User: A tyrosine flanked by two glycines stands out in this site on a YopX protein domain-containing protein from Bacillales. How does this antibody Fv meet it?

Target: MKNIKILKKGHVLENGSLFDETFGYGGDEYDSFIVQYDQEGTEHLFTGIIYDCYENGNLASYYVVKDGIKHGEMVQYYLNGQVKEIKYLNNNLLEGPQKE

Starting Fv: VH: EVQLQQSGAELVKPGSSVKISCKTSGDTFTSASINWVKQSHGKSLEWIGNIFTYTGTARYNQKFKGKATLTVDKSSSTAYIQLNSLTSEDSAVYYCARTRVSPNLQPIEGFDYWGQGTTLTVSS VL: DIVMTQSPASLSASVGDTVTITCRASEFIRRKVTWYQQKQGGSPQLLVYAASNLADAVPSRFSGSGSGTQFSLKINRLQPEDFGTYYCQHYTPIGTAFGGGTKLEIK

This is the structural model for those sequences.
């Protein structure tokens, strides 16, 4: 897929946030936004890269969040590290090129 | 068919420690937080804390800091609670319960699967 | 710290009745309320999350409602298997508190 831009795995692992129990939904009356809870229990709209890993530590997926909304690329990997799927989201909606 | 299987009932003396296990089957162990809940003889449920199984990072209700220690063993898909300096007030049923932690799924805001409970009796 | 106050503490009802159990939060918590059912001799089981979403396999005679500080669980046309204890919970990923429970008994 030409002109598809994704982050390097090393960049994601070094600069992203592993999805854990500190993430949740909030920000409005319908809890529509991705938030992260601080140590005092206050929720904050999240901006950054979220990722998860396979049990062996290999990167399984990542996606980009701006102001609590998925906005940018969402990438999934096979266990062997090859790209499985790329999606682009604008305000949590699919748009742009899709790659397998 | 997620199942949380807890270790059996414990009868122990005051001042001792006990370790209760909670083994997960039927789903990926590292996609979850394991919560521990105390229920004292038909009383309200009390949240003790949780542990994210992937990192082993634990959080505690302030009431139970120093009383409880949460750990995990990924190789056996098992979470543990250790309770220290036991008194009769620690006599209760202890449950493990799961929160799903998966960024690719719509979250269920709650404990979707529970263990069968472990009765702890602390007697002189 | 958030306190969840359930009422009533106990309730007697007949099969076929409609009952409502309430839960009040000490602070504004939007829709961060989860409900559990604990049948006699069993573990709690998830009924409702995010105030009004029924968990899988929960009969439609159960419904949750509320926002802010006041929440309700309604059970229409009570069945014999509905008797037990019901708990509300203020749920967040990093901490949680339960209500005192409501015991639903056969009249």
């Amino acid at each position: 897929m030409k002109n598809i831009k994704i982050l390097k795995k090393g960049h994601v692992l070094e600069n992203g946030s592993l999805f854990d129990e500190t993430f949740g939904y909030g920000g409005d009356e319908y809890d529509s936004f991705i938030v992260q809870y601080d140590q005092e229990g206050t929720e904050h709209l999240f901006t950054g890269i979220i990722y998860d890993c396979y049990e062996n530590g290999n990167l399984a997926s990542y996606y980009v969040v701006k102001d609590g909304i998925k906005h940018g690329e969402m990438v999934q990997y096979y266990l062997n590290g090859q790209v499985k799927e790329i999606k682009y989201l604008n305000n949590n909606l699919l748009e742009g090129p899709q790659k397998e | 068919e997620v199942q949380l299987q807890q270790s059996g009932a414990e009868l122990v003396k005051p001042g001792s420690s006990v370790k209760i296990s909670c083994k997960t089957s039927g789903d990926t162990f590292t996609s979850a937080s394991i919560n521990w809940v105390k229920q004292s003889h038909g009383k309200s449920l009390e949240w003790i804390g949780n542990i994210f199984t992937y990192t082993g990072t634990a959080r505690y209700n302030q009431k139970f800091k120093g009383k409880a220690t949460l750990t995990v063993d990924k190789s056996s898909s098992t979470a543990y609670i250790q309770l220290n300096s036991l008194t009769s007030e620690d006599s209760a049923v202890y449950y493990c319960a799961r929160t799903r932690v998966s960024p690719n799924l719509q979250p269920i805001e709650g404990f979707d699967y529970w263990g069968q409970g472990t009765t702890l009796t602390v007697s002189s | 710290d958030i306190v969840m106050t359930q009422s009533p503490a106990s309730l007697s009802a007949s099969v076929g009745d409609t009952v409502t159990i309430t839960c009040r939060a000490s602070e504004f918590i939007r829709r961060k309320v989860t409900w559990y059912q604990q049948k006699q001799g069993g573990s709690p089981q998830l009924l409702v999350y995010a105030a009004s979403n029924l968990a899988d396999a929960v009969p439609s005679r159960f419904s949750g409602s509320g926002s802010g500080t006041q929440f309700s669980l309604k059970i229409n046309r009570l069945q014999p298997e509905d008797f037990g204890t019901y708990y509300c919970q203020h749920y967040t990923p990093i901490g949680t508190a339960f209500g005192g429970g409501t015991k639903l008994e056969i009249k």

Model: That tyrosine, Y25, lies against H:P107, and its backbone hydrogen-bonds to L:K32. Around it are aromatic F19 and Y37 and acidic E21, D31 and E43. H: and L: mark the antibody's heavy and light chains, each numbered sequentially, while target residues have no prefix. Every structure and binding effect here is computed rather than measured.

User: What happens with H:V101Y, L:T92P and L:I94P?

Model: This mutant scores far below the start. Originally H:V101 touches F19 and D20, and both light-chain residues touch Y37. The mutant cannot be placed reliably, so contacts cannot explain the drop.

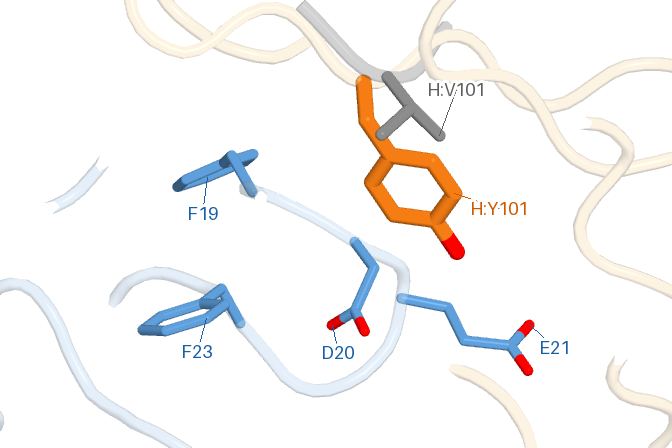
H:V101Y near F19, D20 and E21, with the old side chain gray, the new one orange and target residues blue. In every panel, a dashed line is a polar contact in that particular model; the discussion ignores those that don't recur across predictions.

User: And H:P103M alone?

Model: It is expected to help, and becomes the current lead. Proline at this CDR-H3 position meets F19, D52 and Y63. Methionine keeps those, adds I50, Y51, S61 and Y62, and hydrogen-bonds to Y63 through its backbone. A longer, flexible side chain probably fills this largely hydrophobic patch better.

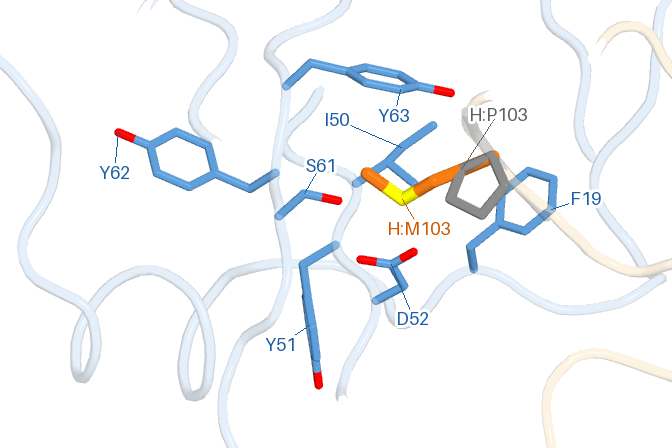
H:P103M among F19, I50, D52 and Y63.

User: What about H:S33N, H:F52L and L:I94M?

Model: Together they are predicted to be very damaging. The H:S33 hydrogen bond to E21 dwindles to a faint contact, while the other two positions keep their partners. That loss may contribute, but no swap is isolated.

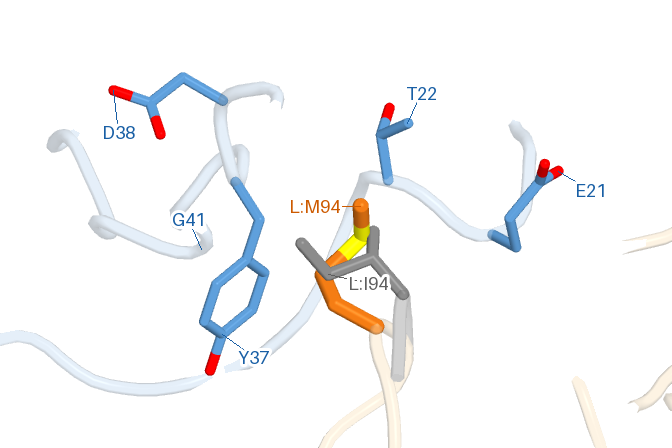
L:I94M beside T22 and Y37.

User: How do H:R59T, H:V101T and L:R30M fare?

Model: They underperform badly in silico. The salt bridges from H:R59 to E21 and from L:R30 to D31 and E43 vanish, and H:T101 only grazes F19. Removing two positive charges plausibly suits this acidic surface poorly.

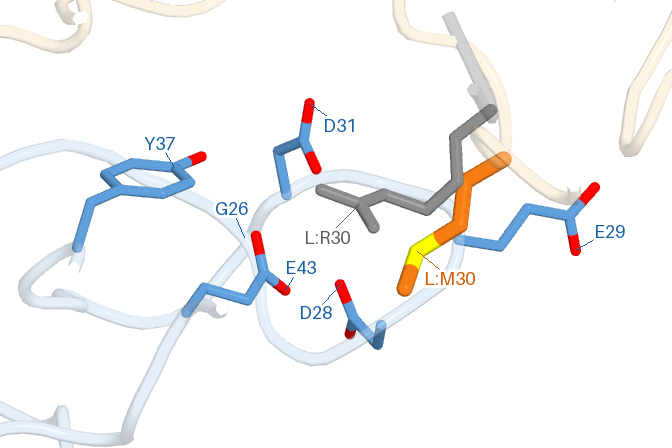
L:R30M near D28, D31 and E43.

User: And H:T30K, H:T55S and H:P107L?

Model: The mutant scores below the current lead. H:L107 adds F19, G24 and a backbone hydrogen bond to Y25, but CDR-H1 loses its contacts with E55 and E21, which may outweigh the gain.

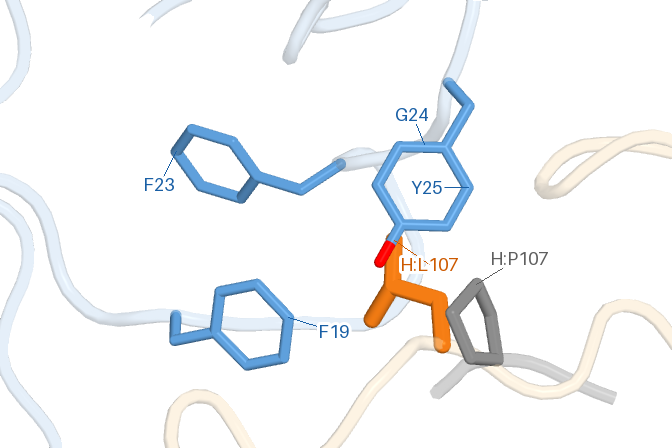
H:P107L with F19, G24 and Y25.

User: What does H:P107R do by itself?

Model: It is predicted to be tolerated, scoring about level, and the current lead stays. Arginine keeps the Y25 contact and hydrogen-bonds to the F23 backbone, without evident benefit.

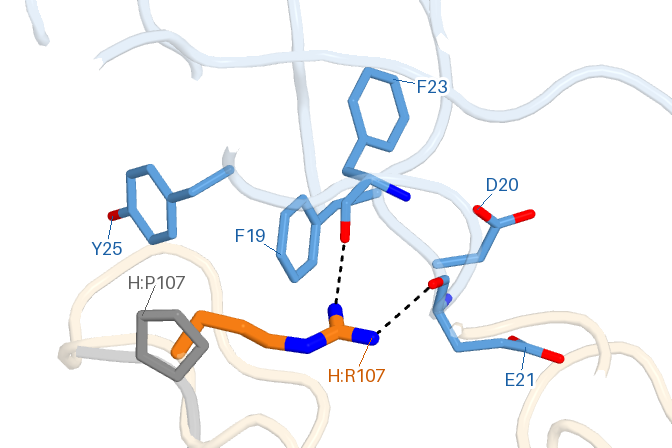
H:P107R beside F23 and Y25.

User: What if H:P107R comes with H:T57N and H:I108E?

Model: This mutant outperforms the current lead in silico, and all three swaps carry forward. Where H:I108 has no lasting contact, glutamate rests against G24 and Y25 and hydrogen-bonds to the Y25 backbone. H:L105 gains a backbone bond to Y25 too, while H:N57 and H:R107 only brush the target and salt bridges from H:R59 and L:K32 are lost. Since H:P107R alone is neutral, the gain probably involves its companions.

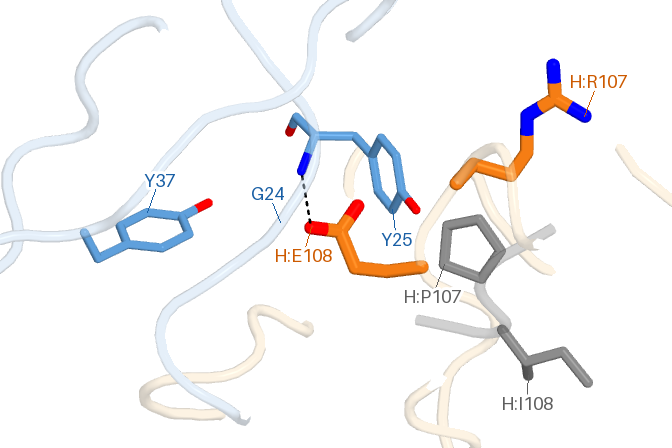
H:I108E and H:P107R near G24, Y25 and Y37.

User: How about H:L105V, H:R107W and L:R31F?

Model: They are expected to hurt considerably. H:V105 keeps the backbone bond to Y25, L:F31 still meets Y30, and H:W107 only skims the surface. H:E108 loses its packing against Y25, but the contacts hardly explain so large a drop.

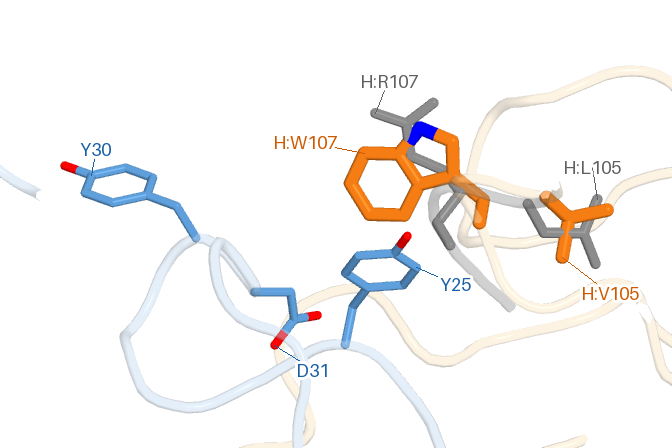
H:R107W and H:L105V with Y25, Y30 and D31.

User: And H:T30I, H:S102F and H:E108R?

Model: That combination scores far below the current lead. H:I30 adds Y54 and H:F102 reaches D52, but position 108 lets go of G24 and Y25, and H:M103 and H:L105 lose backbone hydrogen bonds. The larger side chains may unseat CDR-H3.

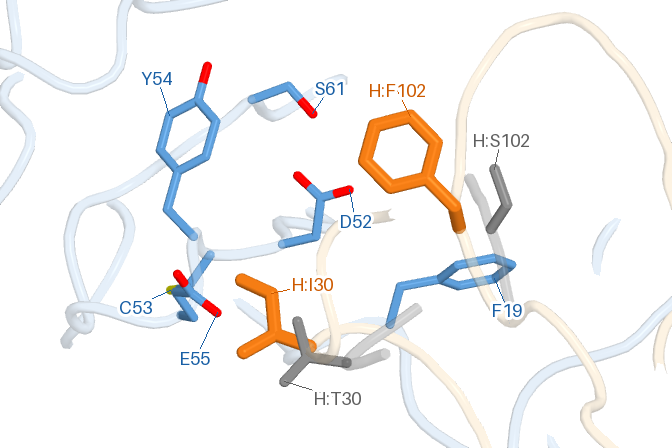
H:T30I and H:S102F near D52, Y54 and E55.

User: What comes of H:Y54L, H:M103W and L:R30K?

Model: The mutant is predicted to be strongly damaging. H:L54 loses the tyrosine's contacts with L18 and C53. H:W103 reaches M74 but leaves F19 and I50, and L:K30 keeps the salt bridge to E43 but not D31. Any of these losses could matter.

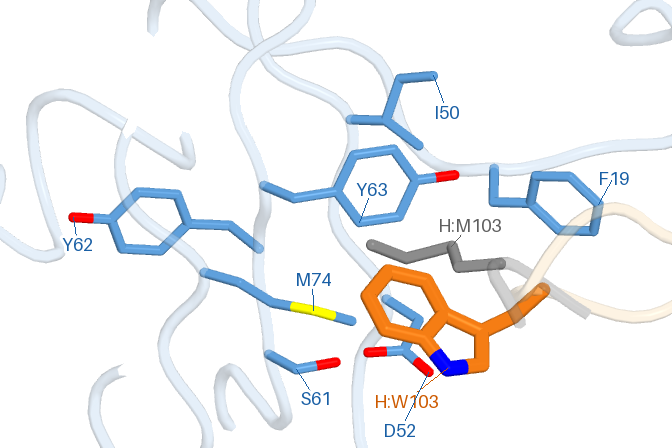
H:M103W among F19, I50, Y63 and M74.

User: What about H:S102N, H:L105G and L:K32I?

Model: In silico they underperform severely. In the current lead, H:L105 and L:K32 both hydrogen-bond to Y25. Isoleucine cannot make lysine's side-chain bond and glycine may loosen the loop, but without a trustworthy model of this complex, that is conjecture.

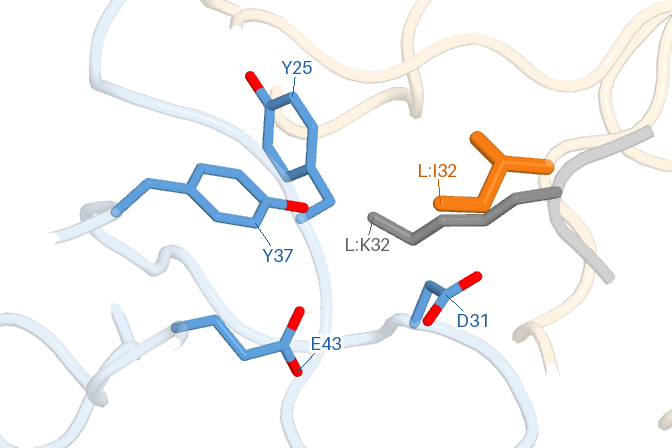
L:K32I laid onto the earlier design's pose, near Y25, D31 and E43.

User: And H:A32S, H:Q106K and L:R31V?

Model: These are predicted to be advantageous, and the mutant becomes the current lead. L:V31 touches D31 as well as Y30, H:K106 sits loosely near D31, and H:S32 stays off the target. H:S102 and H:M103 gain backbone bonds to Y25, the latter giving up its bond to Y63. CDR-H3 may be better seated, though no single swap can take credit.

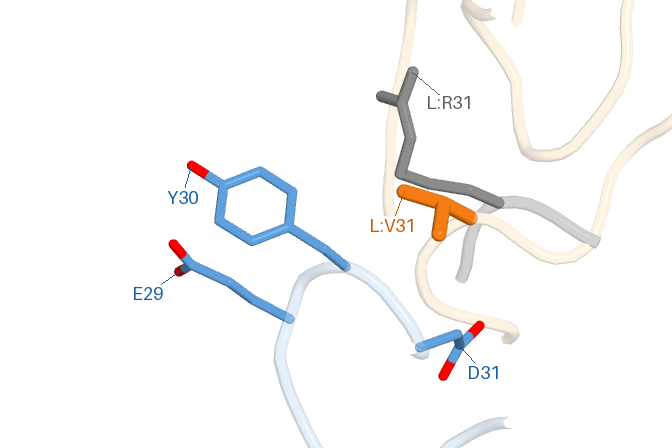
L:R31V beside E29, Y30 and D31.

User: How do H:T55H, H:R59N and L:I94V compare?

Model: They score far below the current lead. H:H55 makes only glancing contacts, H:N59 lacks arginine's bond to the E21 backbone, H:N57 also releases E21, and L:V94 loses G41. The shorter side chains at H:59 and L:94 may lack the reach.

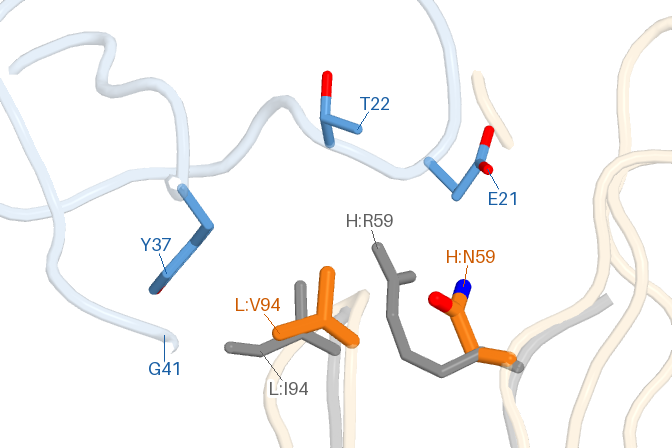
L:I94V and H:R59N with E21, Y37 and G41.

User: What does L:R30Y do alone?

Model: This swap is expected to hurt. Tyrosine lies against D28 and E29 but forfeits arginine's salt bridges to D31 and E43 and its bond to the D28 backbone. This acidic patch appears to prefer a positive charge on CDR-L1.

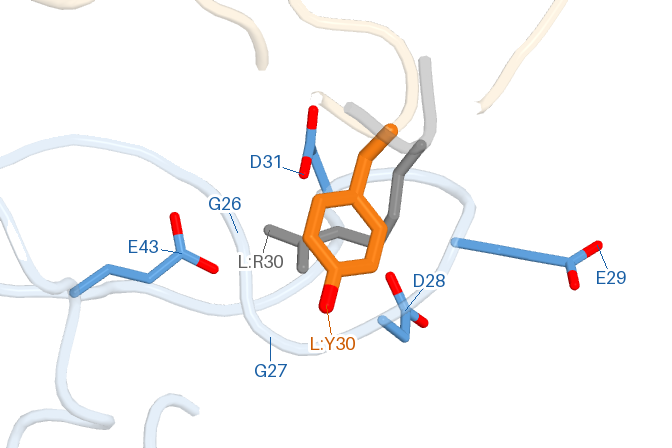
L:R30Y near D28, E29, D31 and E43.

User: And H:L105F, H:K106Q and L:T92I?

Model: The mutant underperforms in silico. L:I92 meets Y37 more fully, but H:F105 keeps only the backbone bond to Y25, H:Q106 loses a faint D31 contact, and H:F52 and H:N57 part from E21. The effects cannot be separated.

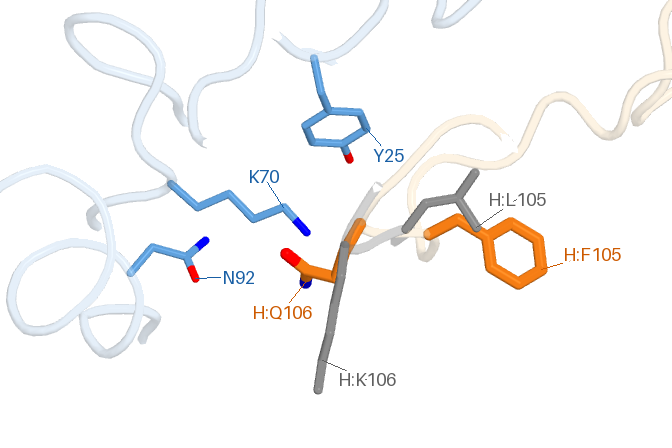
H:L105F and H:K106Q with Y25, K70 and N92.

User: What about H:N57K?

Model: It scores below the current lead. Asparagine in CDR-H2 nestles against E21 and hydrogen-bonds to it, whereas lysine hardly reaches it despite the opposite charge. Two CDR-H3 backbone bonds to Y25 also disappear. Fit seems to count for more than charge here.

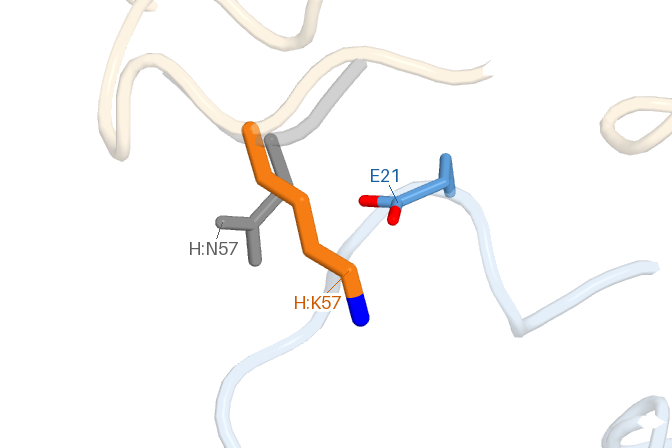
H:N57K beside E21.

User: Which design comes out best overall?

Model: The one carrying H:A32S, H:T57N, H:P103M, H:Q106K, H:P107R, H:I108E and L:R31V. It scores far above the start, with a confidently predicted interface.

Final Fv: VH: EVQLQQSGAELVKPGSSVKISCKTSGDTFTSSSINWVKQSHGKSLEWIGNIFTYTGNARYNQKFKGKATLTVDKSSSTAYIQLNSLTSEDSAVYYCARTRVSMNLKREEGFDYWGQGTTLTVSS VL: DIVMTQSPASLSASVGDTVTITCRASEFIRVKVTWYQQKQGGSPQLLVYAASNLADAVPSRFSGSGSGTQFSLKINRLQPEDFGTYYCQHYTPIGTAFGGGTKLEIK

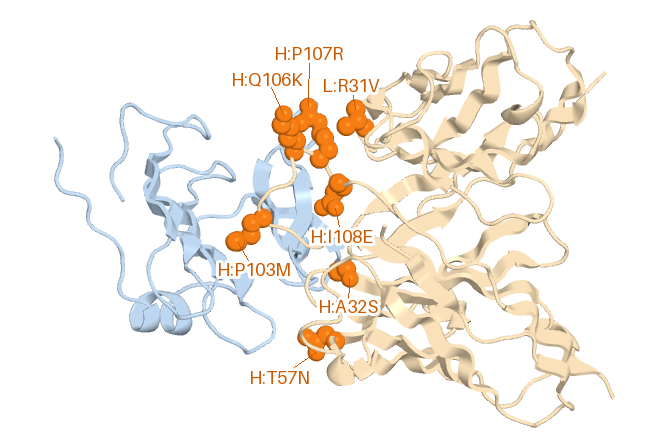
The final complex, with the target pale blue, the binder pale orange and side chains that differ from the start as orange spheres.

User: So what does this target want from a binder?

Model: Single swaps give the clearest evidence. The predictions favor a flexible hydrophobic methionine at H:103 against F19, I50 and Y63, arginine at L:30 for D31 and E43, and a compact hydrogen-bonding asparagine at H:57 for E21.

Less directly, they favor a CDR-H3 that holds Y25 through backbone hydrogen bonds and H:E108, with the long, positive L:K32 and H:R59 facing acidic residues. Nonpolar contact comes from H:Y54 on L18, H:V101 on F19, L:V31 on Y30 and L:I94 on Y37.

They disfavor tyrosine at L:30 and lysine at H:57, along with combinations that strip away arginine's salt bridges or put bulky aromatics into CDR-H3, although those aromatics appear only alongside other swaps.